# Fitting a minibinder to a CBS domain-containing protein

How can a binder cover exposed hydrocarbon while accommodating the acidic and basic side chains right beside it? That is the problem posed by this largely helical site on a CBS domain-containing protein from Bradyrhizobium. Every structure and outcome here is computed, and no binding was measured.

Target sequence: MKSWRKAIVGTDATVSEAIAAIESGSIQVALVLDASSRLVGIVTDGDIRRGLLRGMQLSGLATEVMNRSAVSAPATLSREERLHLMRQKSIKQLPLLDGNGQLIGVETFDELIEAPHYPNPVLIMAGGLGERLGALTRERPKPMLNVGGRPLLETIIRNVVQQGFRNIFISVNYRAEMIVEHFGDGSAVGAAIQYVHEAERLGTAGALGLLPQRPELPVVVTNGDILTTINYGALLDFHNGTAAQATMAVREHKVHVPYGVVTASDGYLETIREKPTESWYVSAGIYVVGPTVFDHVERGVRIDMPSVLERVVANKGRVAVYPIREYWLDIGRMEDFEQAHAEFNEVFP

Starting binder, 88 residues: GRPVRVERSASGRLLLVLPADERGGFDFVFESEDHDPEDDDPADIRRALRNLYYVDRDGEQTIITRPILIEALVEALARELRAERARR

Backbone model:
């Protein structure tokens, strides 16, 4: 079933049902239709918030918070005209109507963008237990939790495919059968998927040793629980433009210290920095690993990615550092969702 | 509506449940760490919140990820907790 159809609610829908449609429909809005399938309005997350803050209950009607004047277009509008309209009106979803006002499709900005093609493999680490999410992962692996109307891992895979990658390896362990059953050979999502079964937990890089053949091209590696708008192609191009054996994506982590920070030497004051902001690069859990990195990974041996990269450096290799500013979210705490999602809430279809 | 339910997860985390009403809809579950269930301040609720999700009619859980919806749902929970306190 196409995801925009999951975003449809009737005129008798509650605010609660509109929230679910926004999260499950993958187009970031709920579409309110009458009994004749005519578009009556659109409900955004902002519309929901404004209604609830006014005191509306979750059992209130979605039609009482919806935008009745949403921009729409006839299906006969050309691609160029649709793109222009969406940019001019700053909209990411464009309902397409027939001559009777009936909804016949929804155009999204992402569907209008063509992705390049990359022969490089992508390895997605989906073997973790997700214990920090508590009851949510008792019966299913963290990558299979629903976010925005589909499993988290499916969103990751679709993003990678949209960006032009096809050859995907998924490292699985906890409840692997659920992952394998859902994605199969990957054809339904436009990918060629192979599974790497970890009999025991091998750390954040051990699955590299389980690939069926040593890669001849650099491999893009990401955790299966990271939602990001990173441009994997740009990351790969950066790597290929260096002499490095691997590239580590990093993000800036800032800490504000609400006090004077003192430096002393031999028991005497040297400096005071009042209320400084310190920053560090931290791992984003996303890498490009060149073929020679596999010299440092043994089949069936537990090893973490930092250790692999340190071995590369110790053997006179180089690991490039790629700073990112794109949306990045490790699904571990709700606070991380709020910070990152506010910047990129239109990213997820 | 029906009152907020107070539950504990297997790991001991607080679960505050805004239940579905008789018209339909979904239970929204606010999973928190180190939070007093009597604390109805939205800022405190938001600070302690670890997960916010709903359970569909098939029993499947979906995490609420959109910050604007999280804020709105936290405010809705706080309002209901205050209303329950006022009735006591």
């Amino acid at each position: 079933m196409k995801s925009w159809r999951k975003a449809i609610v009737g005129t008798d829908a509650t605010v609660s049902e509109a929230i679910a449609a926004i999260e499950s429909g993958s187009i970031q809005v709920a579409l309110v239709l009458d009994a004749s399938s005519r578009l009556v309005g659109i409900v955004t997350d902002g519309d929901i918030r404004r209604g609830l803050l006014r005191g509306m209950q979750l059992s209130g009607l979605a039609t009482e918070v919806m935008n009745r004047s949403a921009v729409s277009a006839p299906a006969t509008l050309s691609r160029e005209e649709r793109l222009h309209l969406m940019r001019q009106k700053s909209i990411k979803q464009l309902p397409l109507l027939d001559g009777n006002g009936q909804l016949i499709g929804v155009e999204t900005f992402d569907e209008l963008i063509e992705a390049p093609h990359y022969p490089n493999p992508v390895l997605i680490m989906a073997g973790g237990l997700g214990e920090r999410l508590g009851a949510l992962t008792r019966e299913r692996p963290k990558p299979m939790l629903n976010v925005g109307g589909r499993p988290l891992l499916e969103t990751i895979i679709r993003n990678v495919v949209q960006q032009g990658f096809r050859n995907i390896f998924i490292s699985v362990n906890y409840r692997a059968e659920m992952i394998v059953e859902h994605f199969g050979d990957g054809s339904a999502v436009g990918a060629a998927i192979q599974y790497v079964h970890e009999a025991e937990r091998l750390g954040t890089a051990g699955a590299l040793g389980l690939l069926p053949q040593r890669p001849e091209l650099p491999v893009v590696v990401t955790n299966g629980d990271i939602l990001t708008t990173i441009n994997y192609g740009a990351l790969l191009d950066f790597h290929n433009g260096t002499a490095a054996q691997a590239t580590m994506a990093v993000r800036e982590h800032k800490v504000h210290v609400p006090y004077g920070v003192v430096t002393a030497s031999d028991g005497y004051l040297e400096t005071i920095r009042e209320k400084p902001t310190e920053s560090w690069y931290v791992s984003a859990g996303i890498y490009v690993v060149g073929p020679t990195v596999f010299d440092h990974v043994e089949r069936g041996v537990r090893i973490d990615m930092p250790s692999v990269l340190e071995r590369v450096v110790a053997n006179k290799g180089r690991v490039a550092v790629y700073p990112i500013r794109e949306y990045w979210l490790d699904i571990g705490r709700m606070e991380d969702f709020e910070q990152a999602h506010a910047e990129f809430n239109e990213v997820f279809p | 509506g029906r009152p907020v339910r107070v539950e504990r997860s297997a790991s001991g985390r607080l679960l505050l449940v805004l239940p579905a009403d008789e018209r339909g809809g979904f239970d929204f579950v606010f999973e928190s760490e180190d939070h007093d269930p009597e604390d109805d301040d939205p800022a405190d609720i938001r600070r302690a919140l670890r997960n916010l999700y709903y359970v569909d009619r098939d029993g499947e859980q979906t995490i609420i990820t959109r910050p604007i919806l999280i804020e709105a749902l936290v405010e809705a929970l706080a309002r209901e907790l205050r209303a329950e306190r006022a009735r006591r």

Each variant is made from, and compared with, the best design so far. Residues belong to the binder unless marked as the target's.

## Around the target's helices

Q: Strand residue Y54 rests against target A20. What does Y54A do?

A: Predicted binding is about the same. A54 makes no lasting contact, the binder shifts, and the F26 hydrogen bond to target S16 and the R57 salt bridge to target E17 disappear. The tyrosine apparently offers little net benefit.

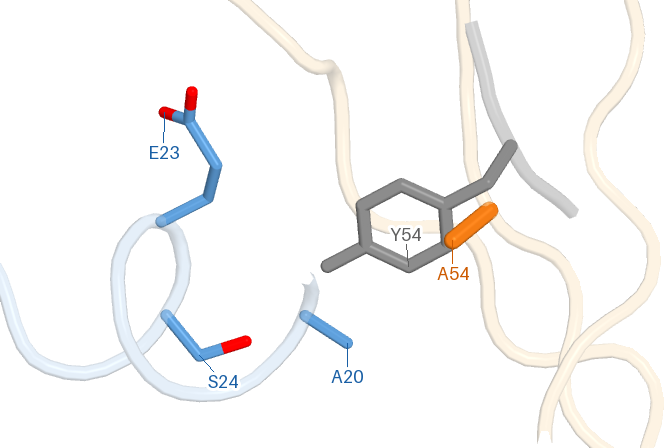
Y54A near target A20, E23 and S24, with the old side chain gray, the new one orange and target residues blue. These views use one predicted model apiece and draw its polar contacts as dashes; the text follows the consensus of the predictions, so the two can differ.

Q: I68, in the second helix, lies against target D45 and R49. How does I68R fare?

A: It is predicted to bind more weakly. In a shifted pose, R68 touches both residues and forms a salt bridge with target D45, but repulsion from target R49 probably outweighs that gain.

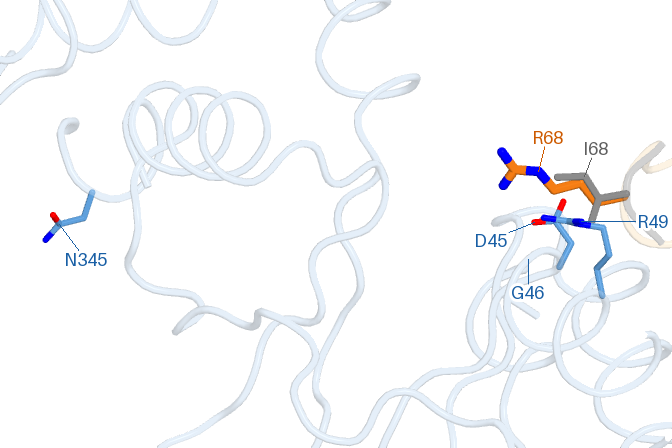
I68R near target D45, G46 and R49.

Q: What if Y54L replaces the ring that touches target A20?

A: This variant is predicted to bind more tightly, and Y54L is carried forward. The binder shifts and loses the same polar links as with alanine, but L54 still reaches target A20. Leucine may fit where alanine is too short and tyrosine too bulky.

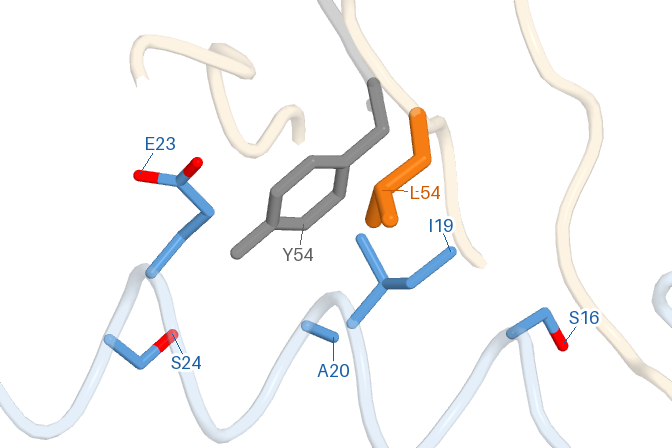
Y54L near target I19, A20 and E23.

Q: Loop residue F26 now contacts target S16, E17 and A20. What follows from F26I?

A: The binder is predicted to bind more tightly, so F26I stays. I26 touches target S16 and E17, and binder A20 gains contact with target L58. D21 hydrogen-bonds to target T14, while D21 and R23 lose their bonds to target S59. The smaller side chain may let the loop settle more favorably.

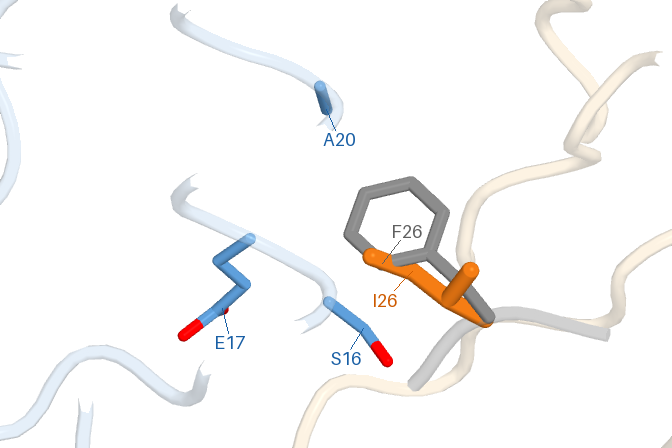
F26I near target S16, E17 and A20.

## The second helix and the segment leading into it

Q: R66 touches target E23, Q28 and D45, with a backbone hydrogen bond to the first and a salt bridge to the last. What does R66E do?

A: It is predicted to bind far more weakly. The pose shifts, those contacts vanish, and E66 sits near target D45. Repulsion between the two carboxylates is the likely cause.

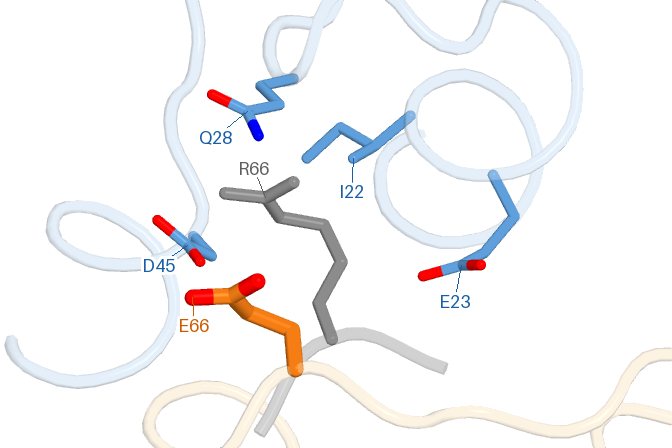
R66E near target E23, Q28 and D45.

Q: I63 grazes target E23, and A76 scarcely reaches target L58. How do I63P and A76V fare together?

A: The variant is predicted to bind more tightly, and both edits are kept. P63 remains marginal, whereas V76 nestles against target L52 and L58. L18, E75 and R79 also gain contacts. Better hydrophobic filling by valine is plausible, although neither edit is tested alone.

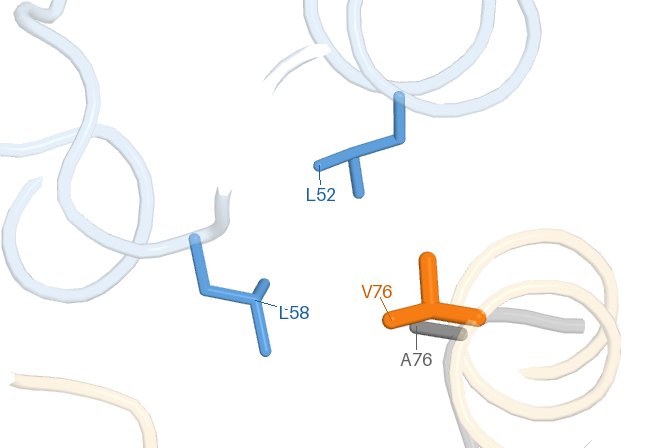
A76V near target L52 and L58.

Q: P63, in a strand, only brushes target E23. What about P63L?

A: Predicted binding hardly changes, and proline stays. Leucine makes the same glancing contact, suggesting that this side chain contributes little to the interface.

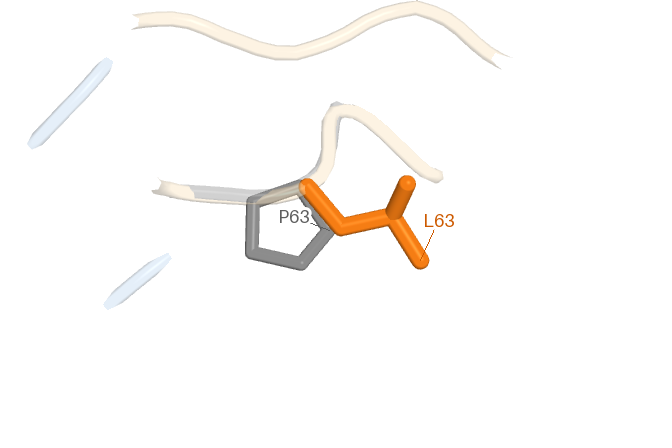
P63L, with no target residue close enough to draw.

Q: Loop residue I64 contacts target E23, while I68 contacts target D45 and R49. What happens with I64F plus I68R?

A: This pair is predicted to bind far more weakly. F64 reaches target I19 as well as E23, but R68 only skims target R49. T65 loses its hydrogen bonds to target E23, and binder A20 loses its backbone bond to target S59. Arginine was unfavorable in an earlier background, and the ring may add strain, but their shares cannot be separated.

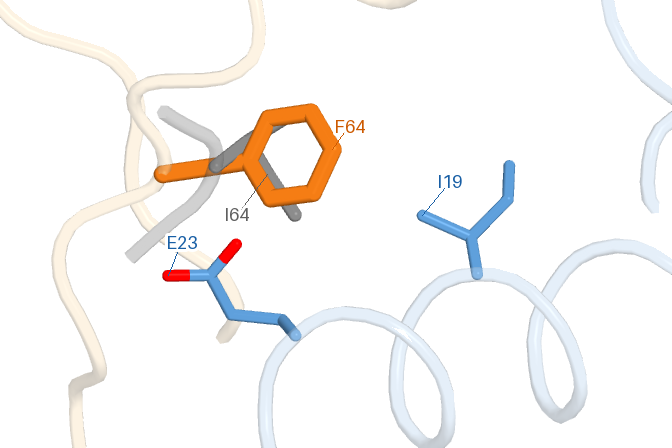
I64F near target I19 and E23.

Q: Binder A20 touches target L58 and pairs backbones with target S59, and I68 still meets target D45 and R49. What do A20L and I68Q do?

A: Together they give a design predicted to bind more weakly. Both new side chains keep the old packing partners, but the backbone bond to target S59 is lost. Leucine may displace the loop, or polar glutamine may pack less favorably than isoleucine. Either edit could be responsible.

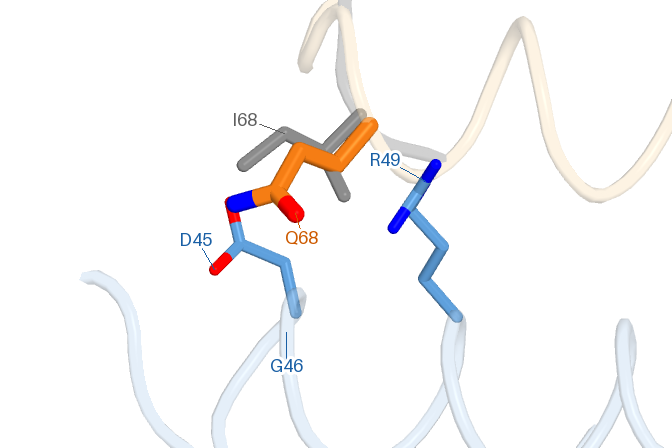
I68Q near target D45, G46 and R49.

## Along the binder's helices and the adjoining loop

Q: R85, late in the second helix, has no stable target contact. What is the effect of R85K?

A: Modelled binding stays about level. K85 also lacks a partner, as might be expected so far along the helix. New D21 contacts with target T14 and S16 bring no evident benefit.

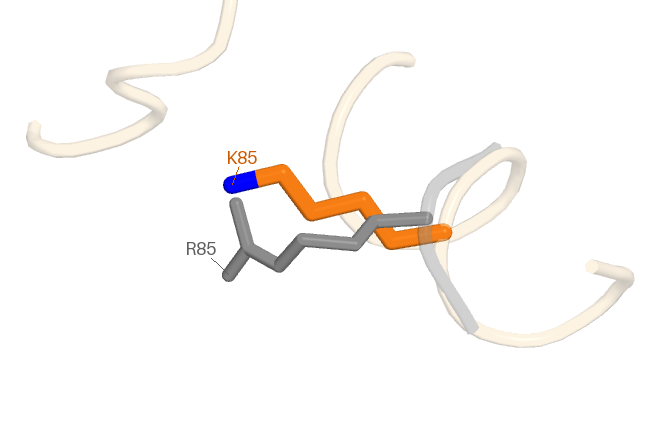
R85K, with no target residue close enough to draw.

Q: R66 bonds to target E23 through its backbone, touches target Q28 and pairs its charge with target D45. How does R66S fare?

A: It is predicted to bind about as tightly, and arginine stays. S66 preserves the backbone bond and hydrogen-bonds to target D45, although L69 loses contact with target E23. A neutral donor seems able to replace the salt bridge, where negatively charged glutamate could not.

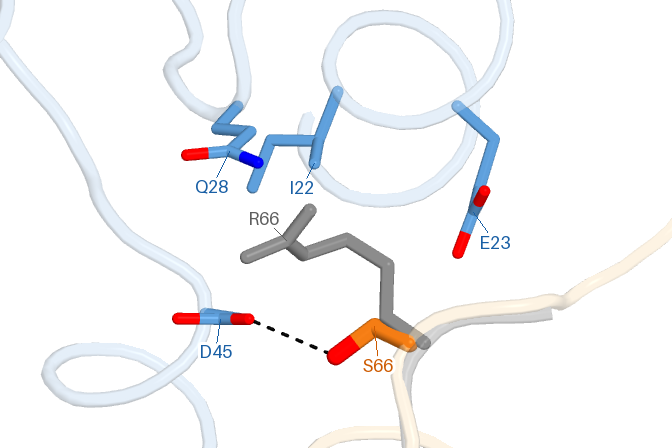
R66S near target E23, Q28 and D45.

Q: E80, in the second helix, lightly touches target Q57. What does E80V do?

A: There is little change in predicted binding. V80 has no persistent target contact, so the original touch probably matters little.

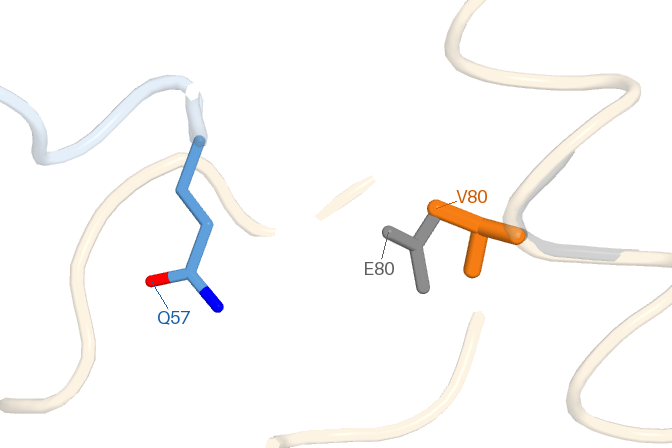
E80V near target Q57.

Q: D44, in the first helix, has no regular partner on the target. What about D44E?

A: Computed binding is essentially unchanged. E44 keeps the charge and likewise finds no partner, which probably explains the result. Elsewhere, I26 gains contact with target E17.

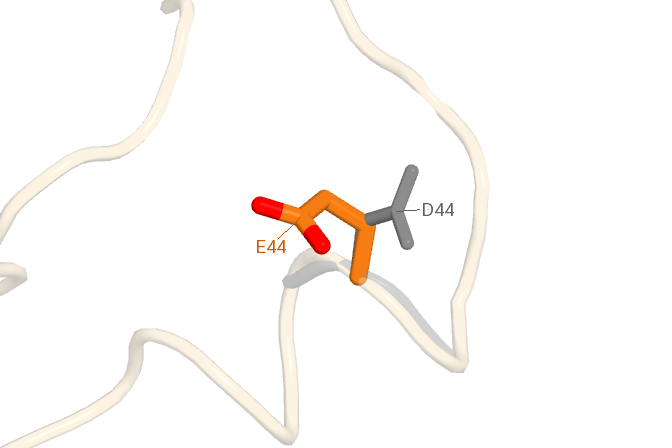
D44E, with no target residue close enough to draw.

Q: L69, in the second helix, sits among target I19, E23, D45 and I48. What follows from L69A?

A: The variant is predicted to bind far more weakly. A69 just grazes target D45, and both the I64 contact and the R66 backbone bond with target E23 are lost. Shortening leucine probably leaves a cavity and loosens the neighboring loop, which new contacts elsewhere fail to offset.

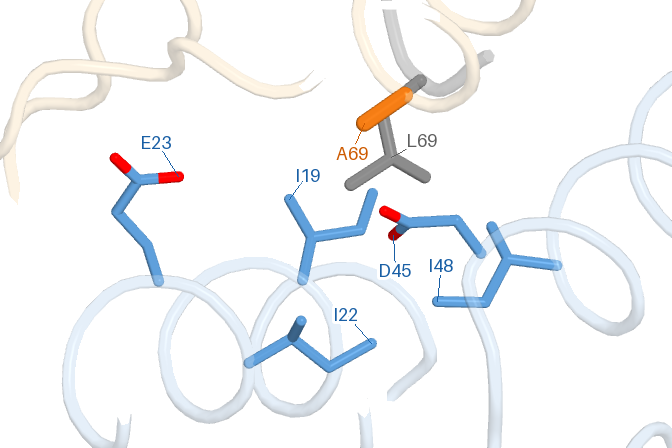
L69A near target I19, E23, D45 and I48.

Q: R66 engages target E23, Q28 and D45, while A83 has no lasting contact. How does R66S fare with A83E?

A: Predicted binding is again about the same. S66 hydrogen-bonds to target E23 and D45 as before, and E83 finds no partner. Since serine alone is also neutral, A83E appears to matter little.

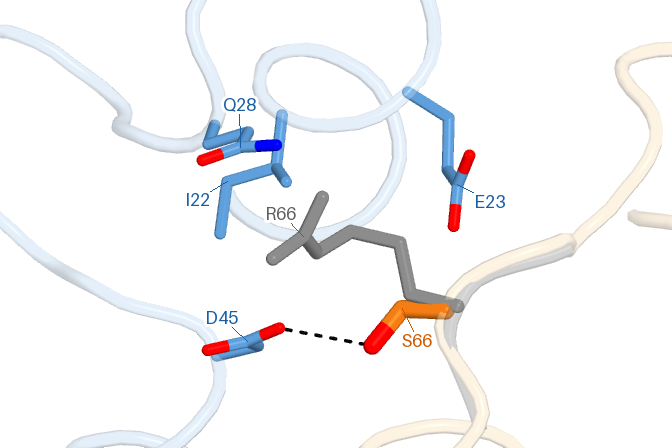
R66S near target I22, E23, Q28 and D45.

Q: R66 forms its salt bridge with target D45, and L69 contacts target I19, E23, D45 and I48. What do R66K and L69R do together?

A: The design is predicted to bind far more weakly. It cannot be placed reliably on the target, so contacts offer no explanation. Burying arginine's charge beside the target's isoleucines is a plausible cause, but lysine may also contribute.

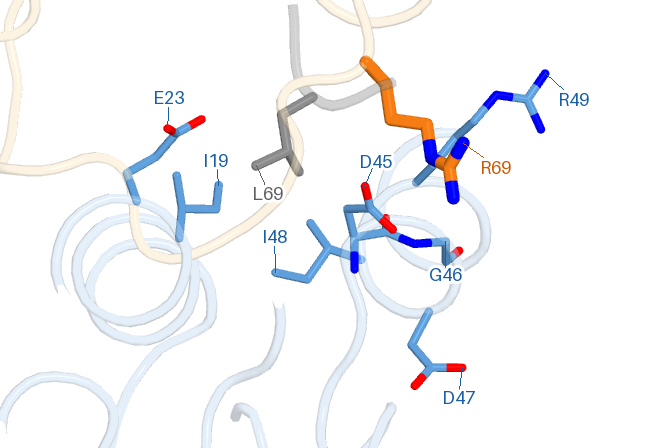
L69R laid onto the earlier design's pose, near target I19, E23, D45, I48 and R49.

## The whole interface

The best design overall carries F26I, Y54L, I63P and A76V. It is predicted to bind far more tightly than the start, with a confidently modelled interface.

Final sequence: GRPVRVERSASGRLLLVLPADERGGIDFVFESEDHDPEDDDPADIRRALRNLYLVDRDGEQTPITRPILIEALVEVLARELRAERARR

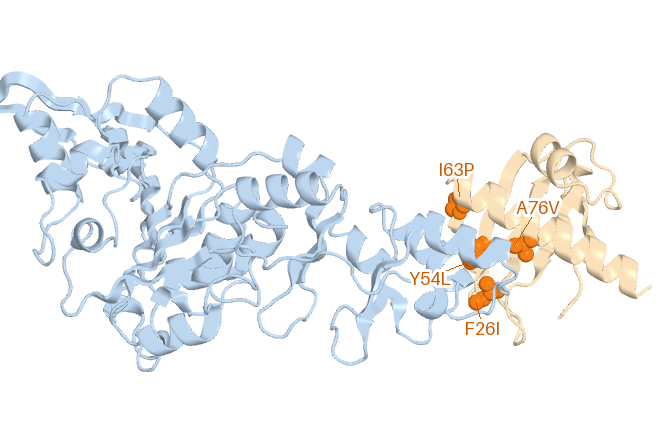
The final complex, with the target pale blue, the binder pale orange and side chains that differ from the start as orange spheres.

The predictions favor a hydrophobic face on the second helix. L69 supplies bulk against target I19 and I48, uncharged I68 lies across target D45 and R49, and V76 meets target L52 and L58, though its benefit is seen only alongside P63. L18, A20, F28 and L73 also surround target L58. Medium-sized aliphatic side chains are preferred to the original aromatic rings at positions 26 and 54.

Around this core, the favored design keeps hydrogen bonds from T65 and the backbone of position 66 to target E23, from binder A20 to target S59, and from R79 to the backbones of target L52 and M56. Position 66 suits a donor for target D45, either arginine or serine.

The predictions argue against an acid at 66, arginine at 68 and a shortened side chain at 69. Paired edits cast less certain doubt on a charge at 69, glutamine at 68 and extra bulk at 20 or 64. The edits tried at 44, 80, 83 and 85 make little predicted difference.